Researcher: What surface does this nanobody cover on its target, the DUF7336 domain-containing protein from Bacillota?
The target sequence is: MKIYALYHIYDDIVEEITYKQIKRIGYFKTKEECRDIIKIFKTYVGFRDYPESCFKIFEYEVGKEYWRKEFLP
The starting nanobody is: EVQLVESGGGLVQAGGSLRLSCAASGFTFSNYDMYWYRQAPGKQRVVVASIDDDDFTLYSNSVKGRFTISRDNAKNTVYLQMNSLKPEDTAVYYCARETMIFGILLEHWGQGTQVTVSS

The predicted pose of the binder on its target:
């Protein structure tokens, strides 16, 4: 079973310090649901002034280990 | 080891075109979303295009209609076709792979390729 996490991620600069801003929007059963939410959220204050590619969808498989060598720098 | 190597940058006149390439290795390329970012001098690095494993694409408003992201999973390569280039497009362009694991963002970046658009 797969689940999809929808995030909004960008770098913000506050007093010359860069902070990565990460907002988790929700978890969904399909990528299509995530894309439908992007269409809505891209019009909201806090989202609409950022590139659409700041919306990011991550796939997770239930029962899979994610701390493997291939996912680390 | 995850490796991303950008190429195809250069000097081009306004109105011209360039095609960037990003060769990927060390991971199952076809399973990952891929991104192009750019960083202009004195500016923060910002995302300009993304493509997922289903070839769904998103673009920033500043490049929409002019840039096209694409991928070739047989060659483990992501491309950025840049048309109608403007001096404002001058930047170092980076290819990226991003993964979120238990609330931790893991990012891999290439070295970048310089694009310079002269007026």
């Amino acid at each position: 079973m797969k689940i999809y996490a929808l995030y909004h991620i960008y770098d913000d600069i506050v007093e010359e310090i860069t902070y990565k801003q990460i907002k988790r929007i929700g978890y969904f059963k399909t990528k299509e649901e995530c894309r439908d939410i992007i269409k809505i959220f891209k019009t909201y204050v806090g989202f609409r002034d950022y590139p659409e590619s700041c919306f990011k969808i991550f796939e997770y498989e239930v029962g899979k280990e994610y701390w493997r060598k291939e996912f680390l720098p | 080891e995850v490796q991303l190597v950008e190429s195809g940058g250069g000097l081009v006149q306004a109105g011209g075109s360039l095609r960037l390439s990003c060769a990927a290795s060390g991971f199952t390329f076809s399973n990952y979303d891929m991104y192009w970012y750019r960083q202009a001098p004195g500016k923060q690095r910002v995302v300009v295009a993304s493509i997922d494993d289903d070839d769904f694409t998103l673009y920033s408003n500043s490049v929409k209609g002019r840039f096209t992201i694409s991928r070739d999973n047989a060659k483990n390569t992501v491309y950025l076709q840049m048309n109608s280039l403007k001096p404002e497009d001058t930047a170092v362009y980076y290819c990226a792979r991003e993964t979120m694991i238990f609330g931790i963002l893991l990012e891999h970046w290439g070295q970048g390729t310089q694009v310079t658009v002269s007026s």

Modeller: It covers strands bearing aromatic and aliphatic side chains, along with neighbouring helices rich in charged residues. Every structure and every effect on binding here comes from computation rather than experiment. Numbering is sequential along each chain and follows no antibody scheme.

The binder's CDR2 faces target Lys31, Arg35, Glu52 and Ser53, while CDR3 reaches across target Tyr7, Phe58 and Tyr60 towards Phe71.

Researcher: Does the binder mutant Leu58Thr + Met100Phe outperform the starting design?

Modeller: No, it is predicted to underperform. Originally, binder Leu58 rests against target Glu52 and Ser53, and Met100 against target Tyr7 and Phe58, each adding a backbone hydrogen bond. The mutant has no reliable placement, so its contacts cannot explain the loss. The start remains the incumbent, the best design so far, on which each new mutant is built.

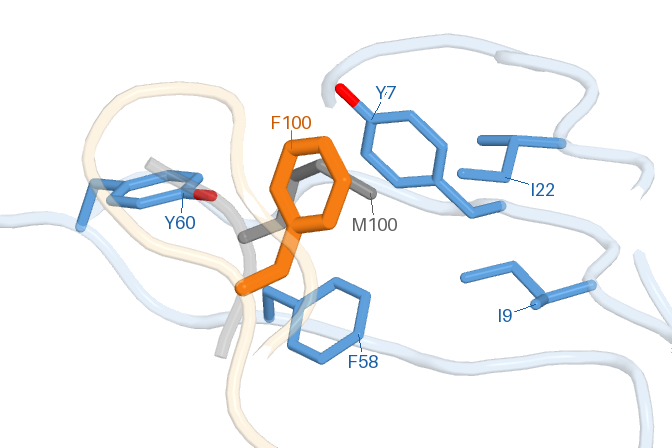
Met100Phe is shown with target Tyr7, Ile9, Ile22, Phe58 and Tyr60, the old side chain gray, the new orange and the target blue. The close-ups each come from a single predicted structure, whose polar contacts are dashed; the discussion ignores those that don't recur across predictions.

Researcher: My colleague thinks Ser50Gly + Asp54Glu binds more poorly than the incumbent. Is that true?

Modeller: Yes, the prediction agrees. Binder Ser50 hydrogen-bonds to target Ser53 through both backbone and side chain, and Asp54 forms a salt bridge with target Arg35. Glycine removes the hydroxyl and glutamate pushes the charge farther out. Either could matter, but the mutant's pose is too uncertain to tell.

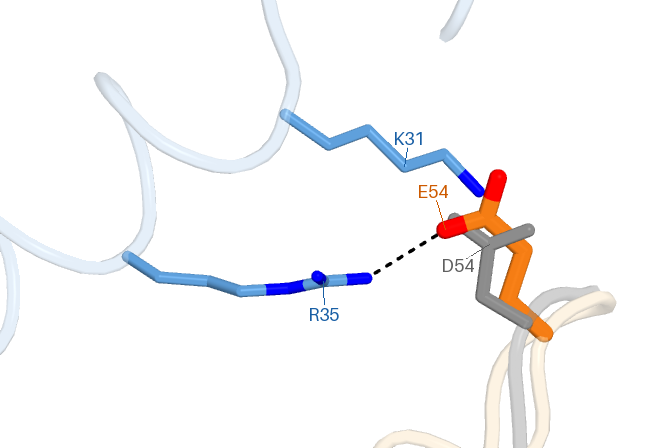
Asp54Glu is shown beside target Lys31 and Arg35.

Researcher: Would you expect Tyr59Trp + Leu106Thr to destabilise the complex?

Modeller: No, predicted stability stays about the same, and the incumbent stands. Binder Tyr59 only grazes target Glu52 and Ser53, whereas Trp59 makes backbone hydrogen bonds to both. Meanwhile, binder Lys64 loses its salt bridge to Glu52, and Thr106 gives up leucine's faint contact with target Phe71. These changes may cancel.

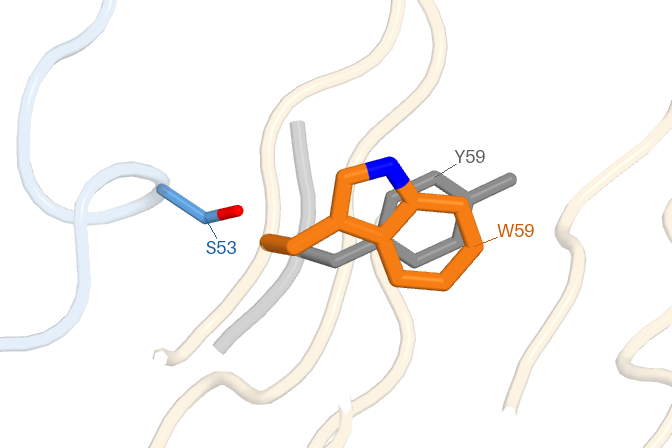
Tyr59Trp appears next to target Ser53.

Researcher: Which direction does binding move with Thr99Glu + Phe102Gly?

Modeller: Upward in the prediction, making this the new incumbent. Binder Thr99 hardly reaches target Phe58, but Glu99 forms a salt bridge with target Arg68, against which binder Ile101 and Leu106 now also settle. Gly102 loses phenylalanine's contact with target Trp67 and just brushes Phe71. The charge pair is a plausible cause, though glycine may also help the loop rearrange.

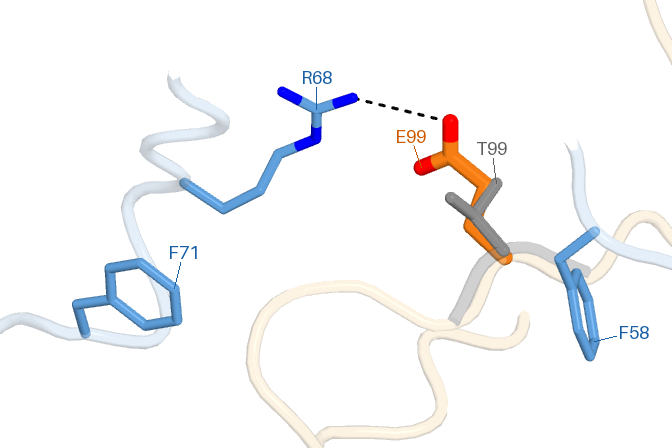
Thr99Glu is drawn with target Phe58, Arg68 and Phe71.

Researcher: Does Met100Phe alone outperform this incumbent?

Modeller: No, its computed binding is weaker. Phe100 keeps methionine's contacts with target Tyr7 and Phe58 and the backbone hydrogen bond to Tyr60, and even reaches target Ile22. The contacts don't explain the loss. Perhaps a rigid ring fits here less comfortably than a flexible chain.

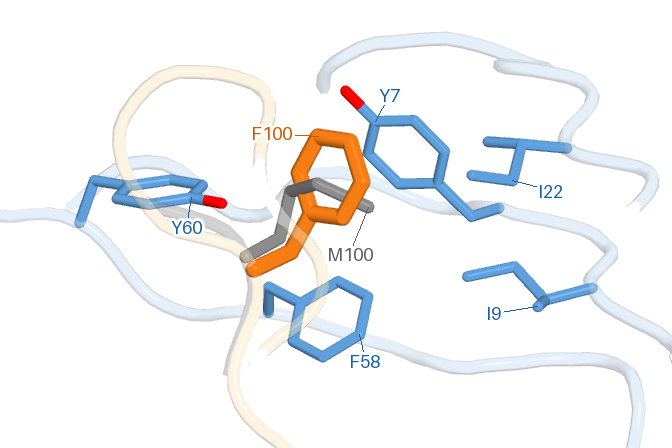
Met100Phe appears among target Tyr7, Ile9, Ile22, Phe58 and Tyr60.

Researcher: A colleague and I disagree over whether Leu58Val + Glu99Tyr binds more poorly. What is your opinion?

Modeller: It is predicted to bind far more poorly. Val58 loses leucine's hold on target Glu52 and Ser53, and Tyr99 trades the salt bridge with target Arg68 for a glancing contact with Phe58. The binder shifts, separating its Val47 from target Pro51 and breaking its Ser50 hydrogen bonds to Ser53. Both loops lose contacts, so neither mutation takes sole blame.

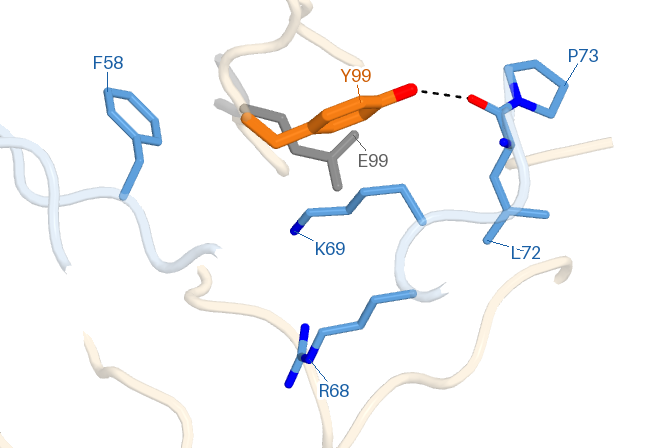
Glu99Tyr is shown with target Phe58, Arg68, Lys69, Leu72 and Pro73.

Researcher: Would Phe56Trp + Tyr59Asn destabilise the complex?

Modeller: No, modelled stability is comparable, so neither mutation is kept. Binder Trp56 lies against target Arg35, as phenylalanine does, and extends to Ile38. Asn59 stays as peripheral as tyrosine, while binder Lys64 comes near the like-charged target Lys42. The added contact brings no net gain in this pairing.

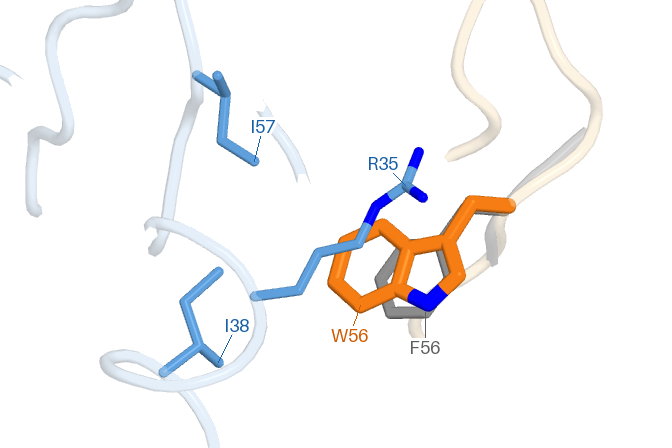
Phe56Trp is drawn beside target Arg35, Ile38 and Ile57.

Researcher: Which way does binding go with Leu58Tyr + Met100Val?

Modeller: Downward, by prediction. Val100 keeps methionine's partners, but Tyr58 retains only the packing against target Ser53, losing Glu52 and the backbone hydrogen bond. Binder Ser50 also loses its backbone bond, and binder Tyr35 and Val47 leave target Lys56 and Pro51, although Ile101 gains target Tyr60. The ring may unsettle the CDR2 side, but valine could contribute too.

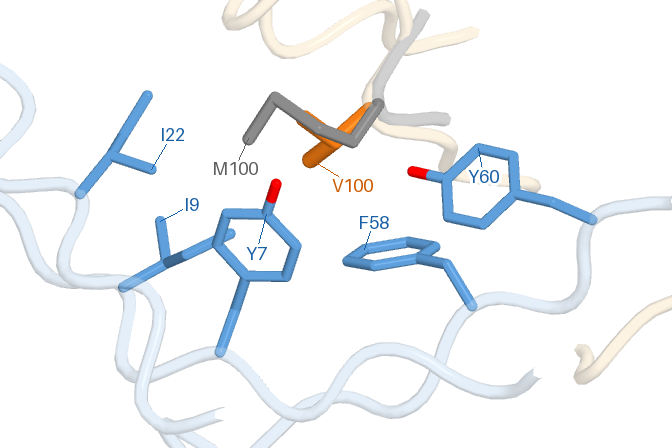
Met100Val appears among target Tyr7, Ile9, Ile22, Phe58 and Tyr60.

Researcher: Does Met100Ala bind better than the incumbent?

Modeller: No, it is predicted to underperform by a wide margin, and no trustworthy pose emerges. Alanine is probably too short to cover target Tyr7 and Phe58 as methionine does. Together with the phenylalanine result, this suggests that the site needs both hydrophobic reach and a suitable shape.

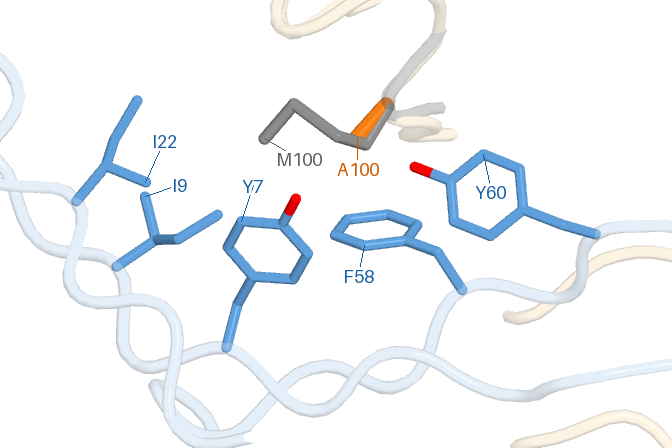
Met100Ala is shown with target Tyr7, Ile9, Ile22, Phe58 and Tyr60.

Researcher: Is Glu99Val + Glu107Ala a poorer binder, as my colleague supposes?

Modeller: Yes, far poorer in the prediction. Binder Glu99 and Glu107 pair with target Arg68 and Lys20, respectively. Val99 merely skims target Phe58 and Phe71, and Ala107 finds no lasting partner. Binder Ser50 also loses its hydrogen bonds, and Val47 leaves target Pro51. New packing of binder Ile101 on target Trp67 and Leu105 on target Phe58 apparently cannot compensate.

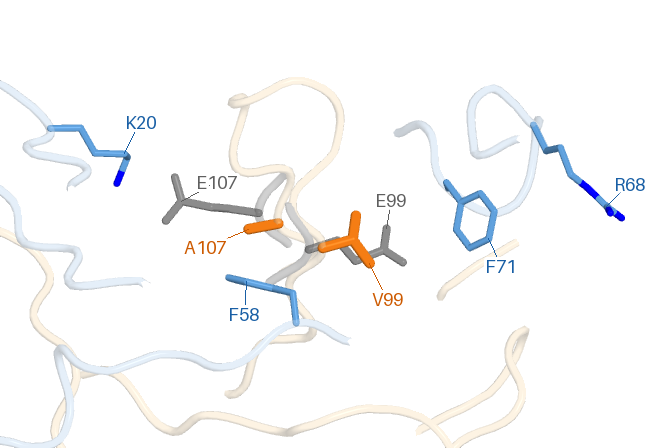
Glu99Val + Glu107Ala is drawn with target Lys20, Phe58, Arg68 and Phe71.

Researcher: Do you expect Phe56Gln + Glu99Trp to make the complex less stable?

Modeller: Yes, I expect a large destabilisation. The mutations remove the ring lying on target Arg35 and the carboxylate paired with target Arg68. Both arginines may lose suitable partners, but without a dependable pose that remains an inference.

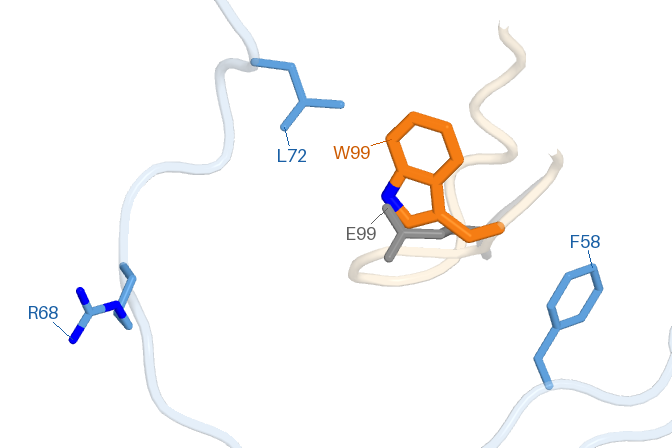
Glu99Trp appears with target Phe58, Arg68 and Leu72.

Researcher: Where does Phe56Tyr + Glu98Thr take binding?

Modeller: Upward, as computed, and both mutations join the incumbent. Tyr56 keeps an aromatic ring on target Arg35. Thr98 gives up glutamate's salt bridge with target Lys56 but still touches that lysine and adds target Phe58, while binder Leu105 gains target Ile22. Better packing may outweigh the lost charge pair, though neither mutation is assessed alone.

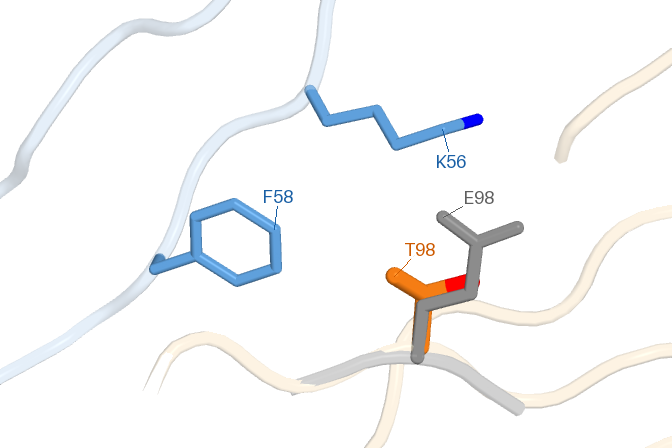
Glu98Thr is shown beside target Lys56 and Phe58.

Researcher: Does Asp33Leu + Tyr59Asp outperform that design?

Modeller: No, predicted binding is much weaker. In the incumbent, Asp33 of CDR1 forms a salt bridge with target Lys31, whereas Leu33 only grazes target Ile57. Asp59 remains marginal, like tyrosine, but brings negative charge towards target Glu52. The binder also loses its Asp52 bridge to Lys31, its Lys64 bridge to Glu52 and a Ser50 hydrogen bond, suggesting a wider disturbance of the polar network.

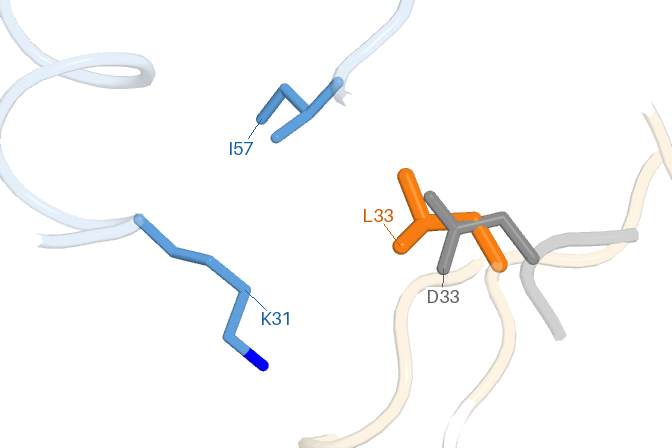
Asp33Leu is drawn with target Lys31 and Ile57.

Researcher: Would you side with a colleague who expects poorer binding from Tyr56Arg + Leu58Thr?

Modeller: Yes, modelled binding falls. Arg56 still lies against target Arg35, but now sets positive charge beside positive charge. Thr58 touches target Glu52 and hydrogen-bonds to Ser53, yet lacks leucine's backbone bond. Binder Ser50 loses its backbone bond too, and Asp52 its bridge to target Lys31. Repulsion and poorer seating may outweigh any relief as binder Asp54 parts from target Glu32.

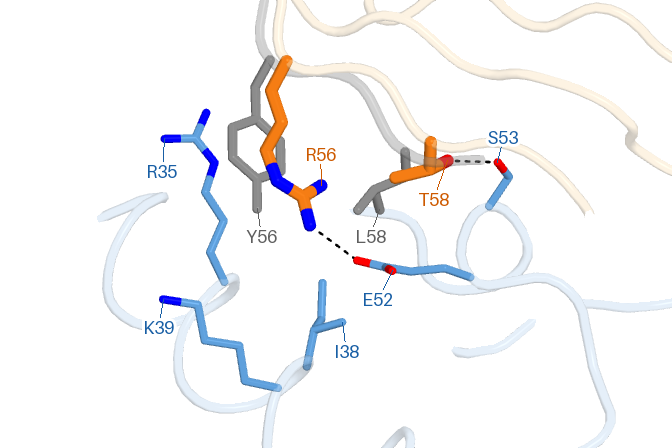
Tyr56Arg + Leu58Thr appears with target Arg35, Ile38, Lys39, Glu52 and Ser53.

Researcher: Would you expect Asp33Ala to destabilise the complex?

Modeller: No, the complex is predicted to be stabilised, and this becomes the incumbent. Ala33 loses the salt bridge with target Lys31 and makes no persistent contact, so the contacts don't explain the gain. Binder Asp52 and Asp53 already engage that lysine, and a small neutral residue may ease the crowding of negative charge. The earlier leucine also removes the charge, but is bulkier and comes with Tyr59Asp.

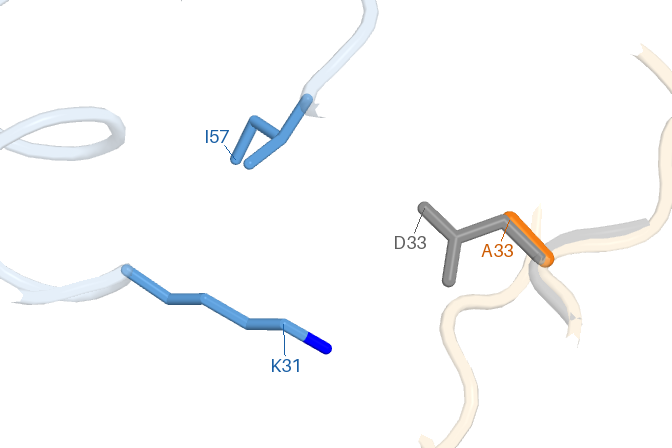
Asp33Ala is shown with target Lys31 and Ile57.

Researcher: Which direction does Ile101Leu move binding?

Modeller: Nowhere; the prediction stays flat and isoleucine is retained. Binder Ile101 contacts target Tyr66, Arg68 and Phe71. Leucine keeps only Tyr66, and binder Leu106 loses target Glu70, so the exact packing at this edge seems to matter little.

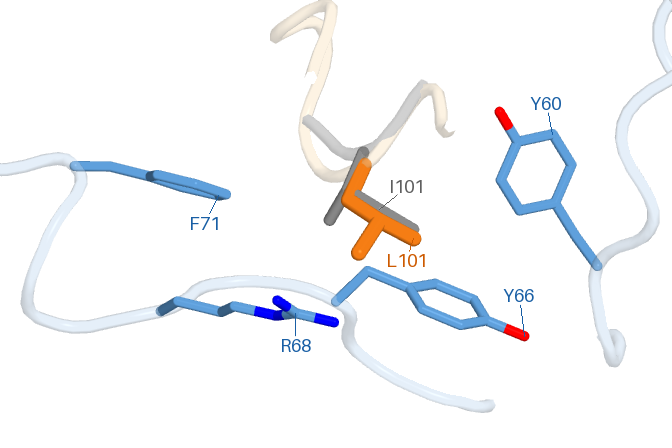
Ile101Leu is drawn among target Tyr60, Tyr66, Arg68 and Phe71.

Researcher: Does Leu58Asp + Glu99Pro outdo the incumbent?

Modeller: No, it is expected to bind more weakly. Asp58 places a negative charge against target Glu52 and loses leucine's contacts with Ser53. Pro99 cannot form the salt bridge with target Arg68 and scarcely meets Phe58. Binder Ser50 loses its backbone bond, Thr98 leaves target Phe58, and Leu106 moves from target Glu70 to Phe71. Both charge changes look unfavourable, but their shares are unknown.

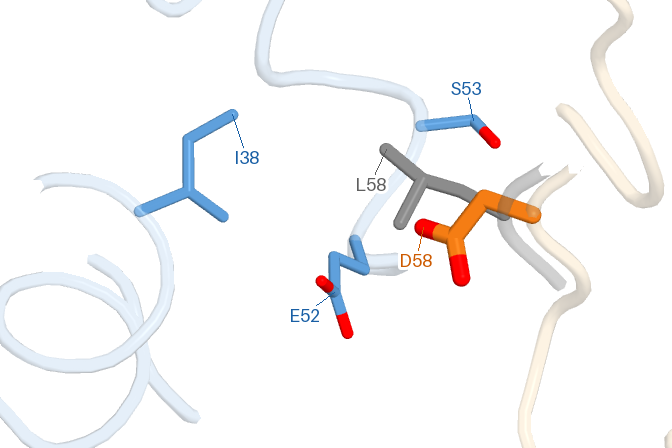
Leu58Asp appears beside target Ile38, Glu52 and Ser53.

Researcher: My colleague's guess for Ser50Gly + Asp52Ser is poorer binding. What is yours?

Modeller: Much poorer, going by the prediction. Glycine removes the hydroxyl that bonds to target Ser53, and serine removes the charge with which binder Asp52 bridges target Lys31 and Arg35. CDR2 may lose its anchorage, although the mutant cannot be placed with confidence.

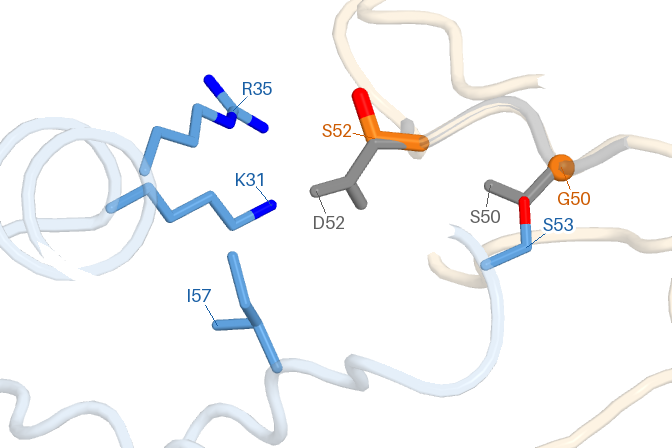
Ser50Gly + Asp52Ser is laid onto the incumbent's pose, with target Lys31, Arg35, Ser53 and Ile57.

Researcher: Would Leu106Ile destabilise the complex?

Modeller: No, computed stability is about the same, so leucine stays. Binder Leu106 rests on target Glu70, whereas isoleucine rests on neighbouring Phe71, apparently an even exchange.

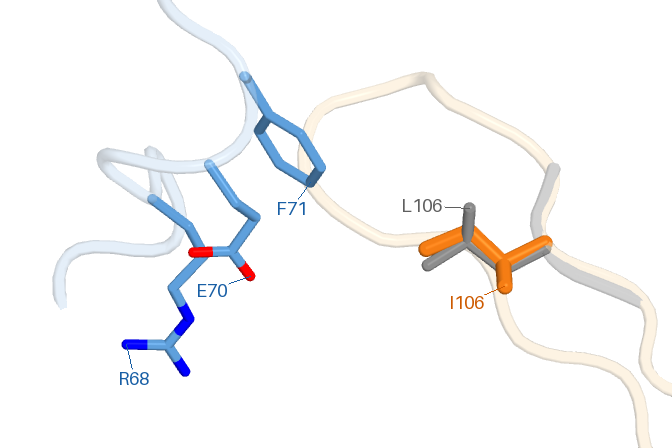
Leu106Ile is shown with target Arg68, Glu70 and Phe71.

Researcher: Which design is best overall?

Modeller: The one carrying Asp33Ala + Phe56Tyr + Glu98Thr + Thr99Glu + Phe102Gly. Its predicted binding is far better than the start's, and its modelled interface is moderately confident.
Its sequence is: EVQLVESGGGLVQAGGSLRLSCAASGFTFSNYAMYWYRQAPGKQRVVVASIDDDDYTLYSNSVKGRFTISRDNAKNTVYLQMNSLKPEDTAVYYCARTEMIGGILLEHWGQGTQVTVSS

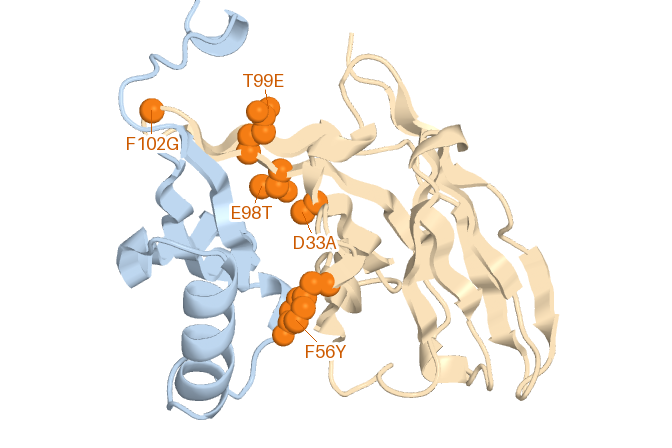
The whole complex shows the target in pale blue and the binder in pale orange, with side chains that differ from the start as orange spheres.

Researcher: What does this target want from a binder?

Modeller: The predictions favour hydrophobic packing flanked by well-placed acids. In CDR3, that means flexible Met100 against target Tyr7 and Phe58, with Glu99 and Glu107 facing target Arg68 and Lys20. In CDR2, it means aspartates facing target Lys31 and Arg35, an aromatic residue at 56 against Arg35, and Ser50 and Leu58 holding target Ser53. Binder Tyr37 and Val47 add framework support at target Lys56 and Pro51.

They also favour alanine at binder position 33 and, alongside their partner mutations, Thr98 and Gly102, so not every salt bridge is worth keeping. Positions 101 and 106 tolerate swaps between leucine and isoleucine.

They argue against alanine or phenylalanine at binder position 100. Less directly, because the evidence comes from paired mutations, they argue against replacing Ser50, Leu58 or Glu99, and against putting like charges beside target Arg35 or Glu52.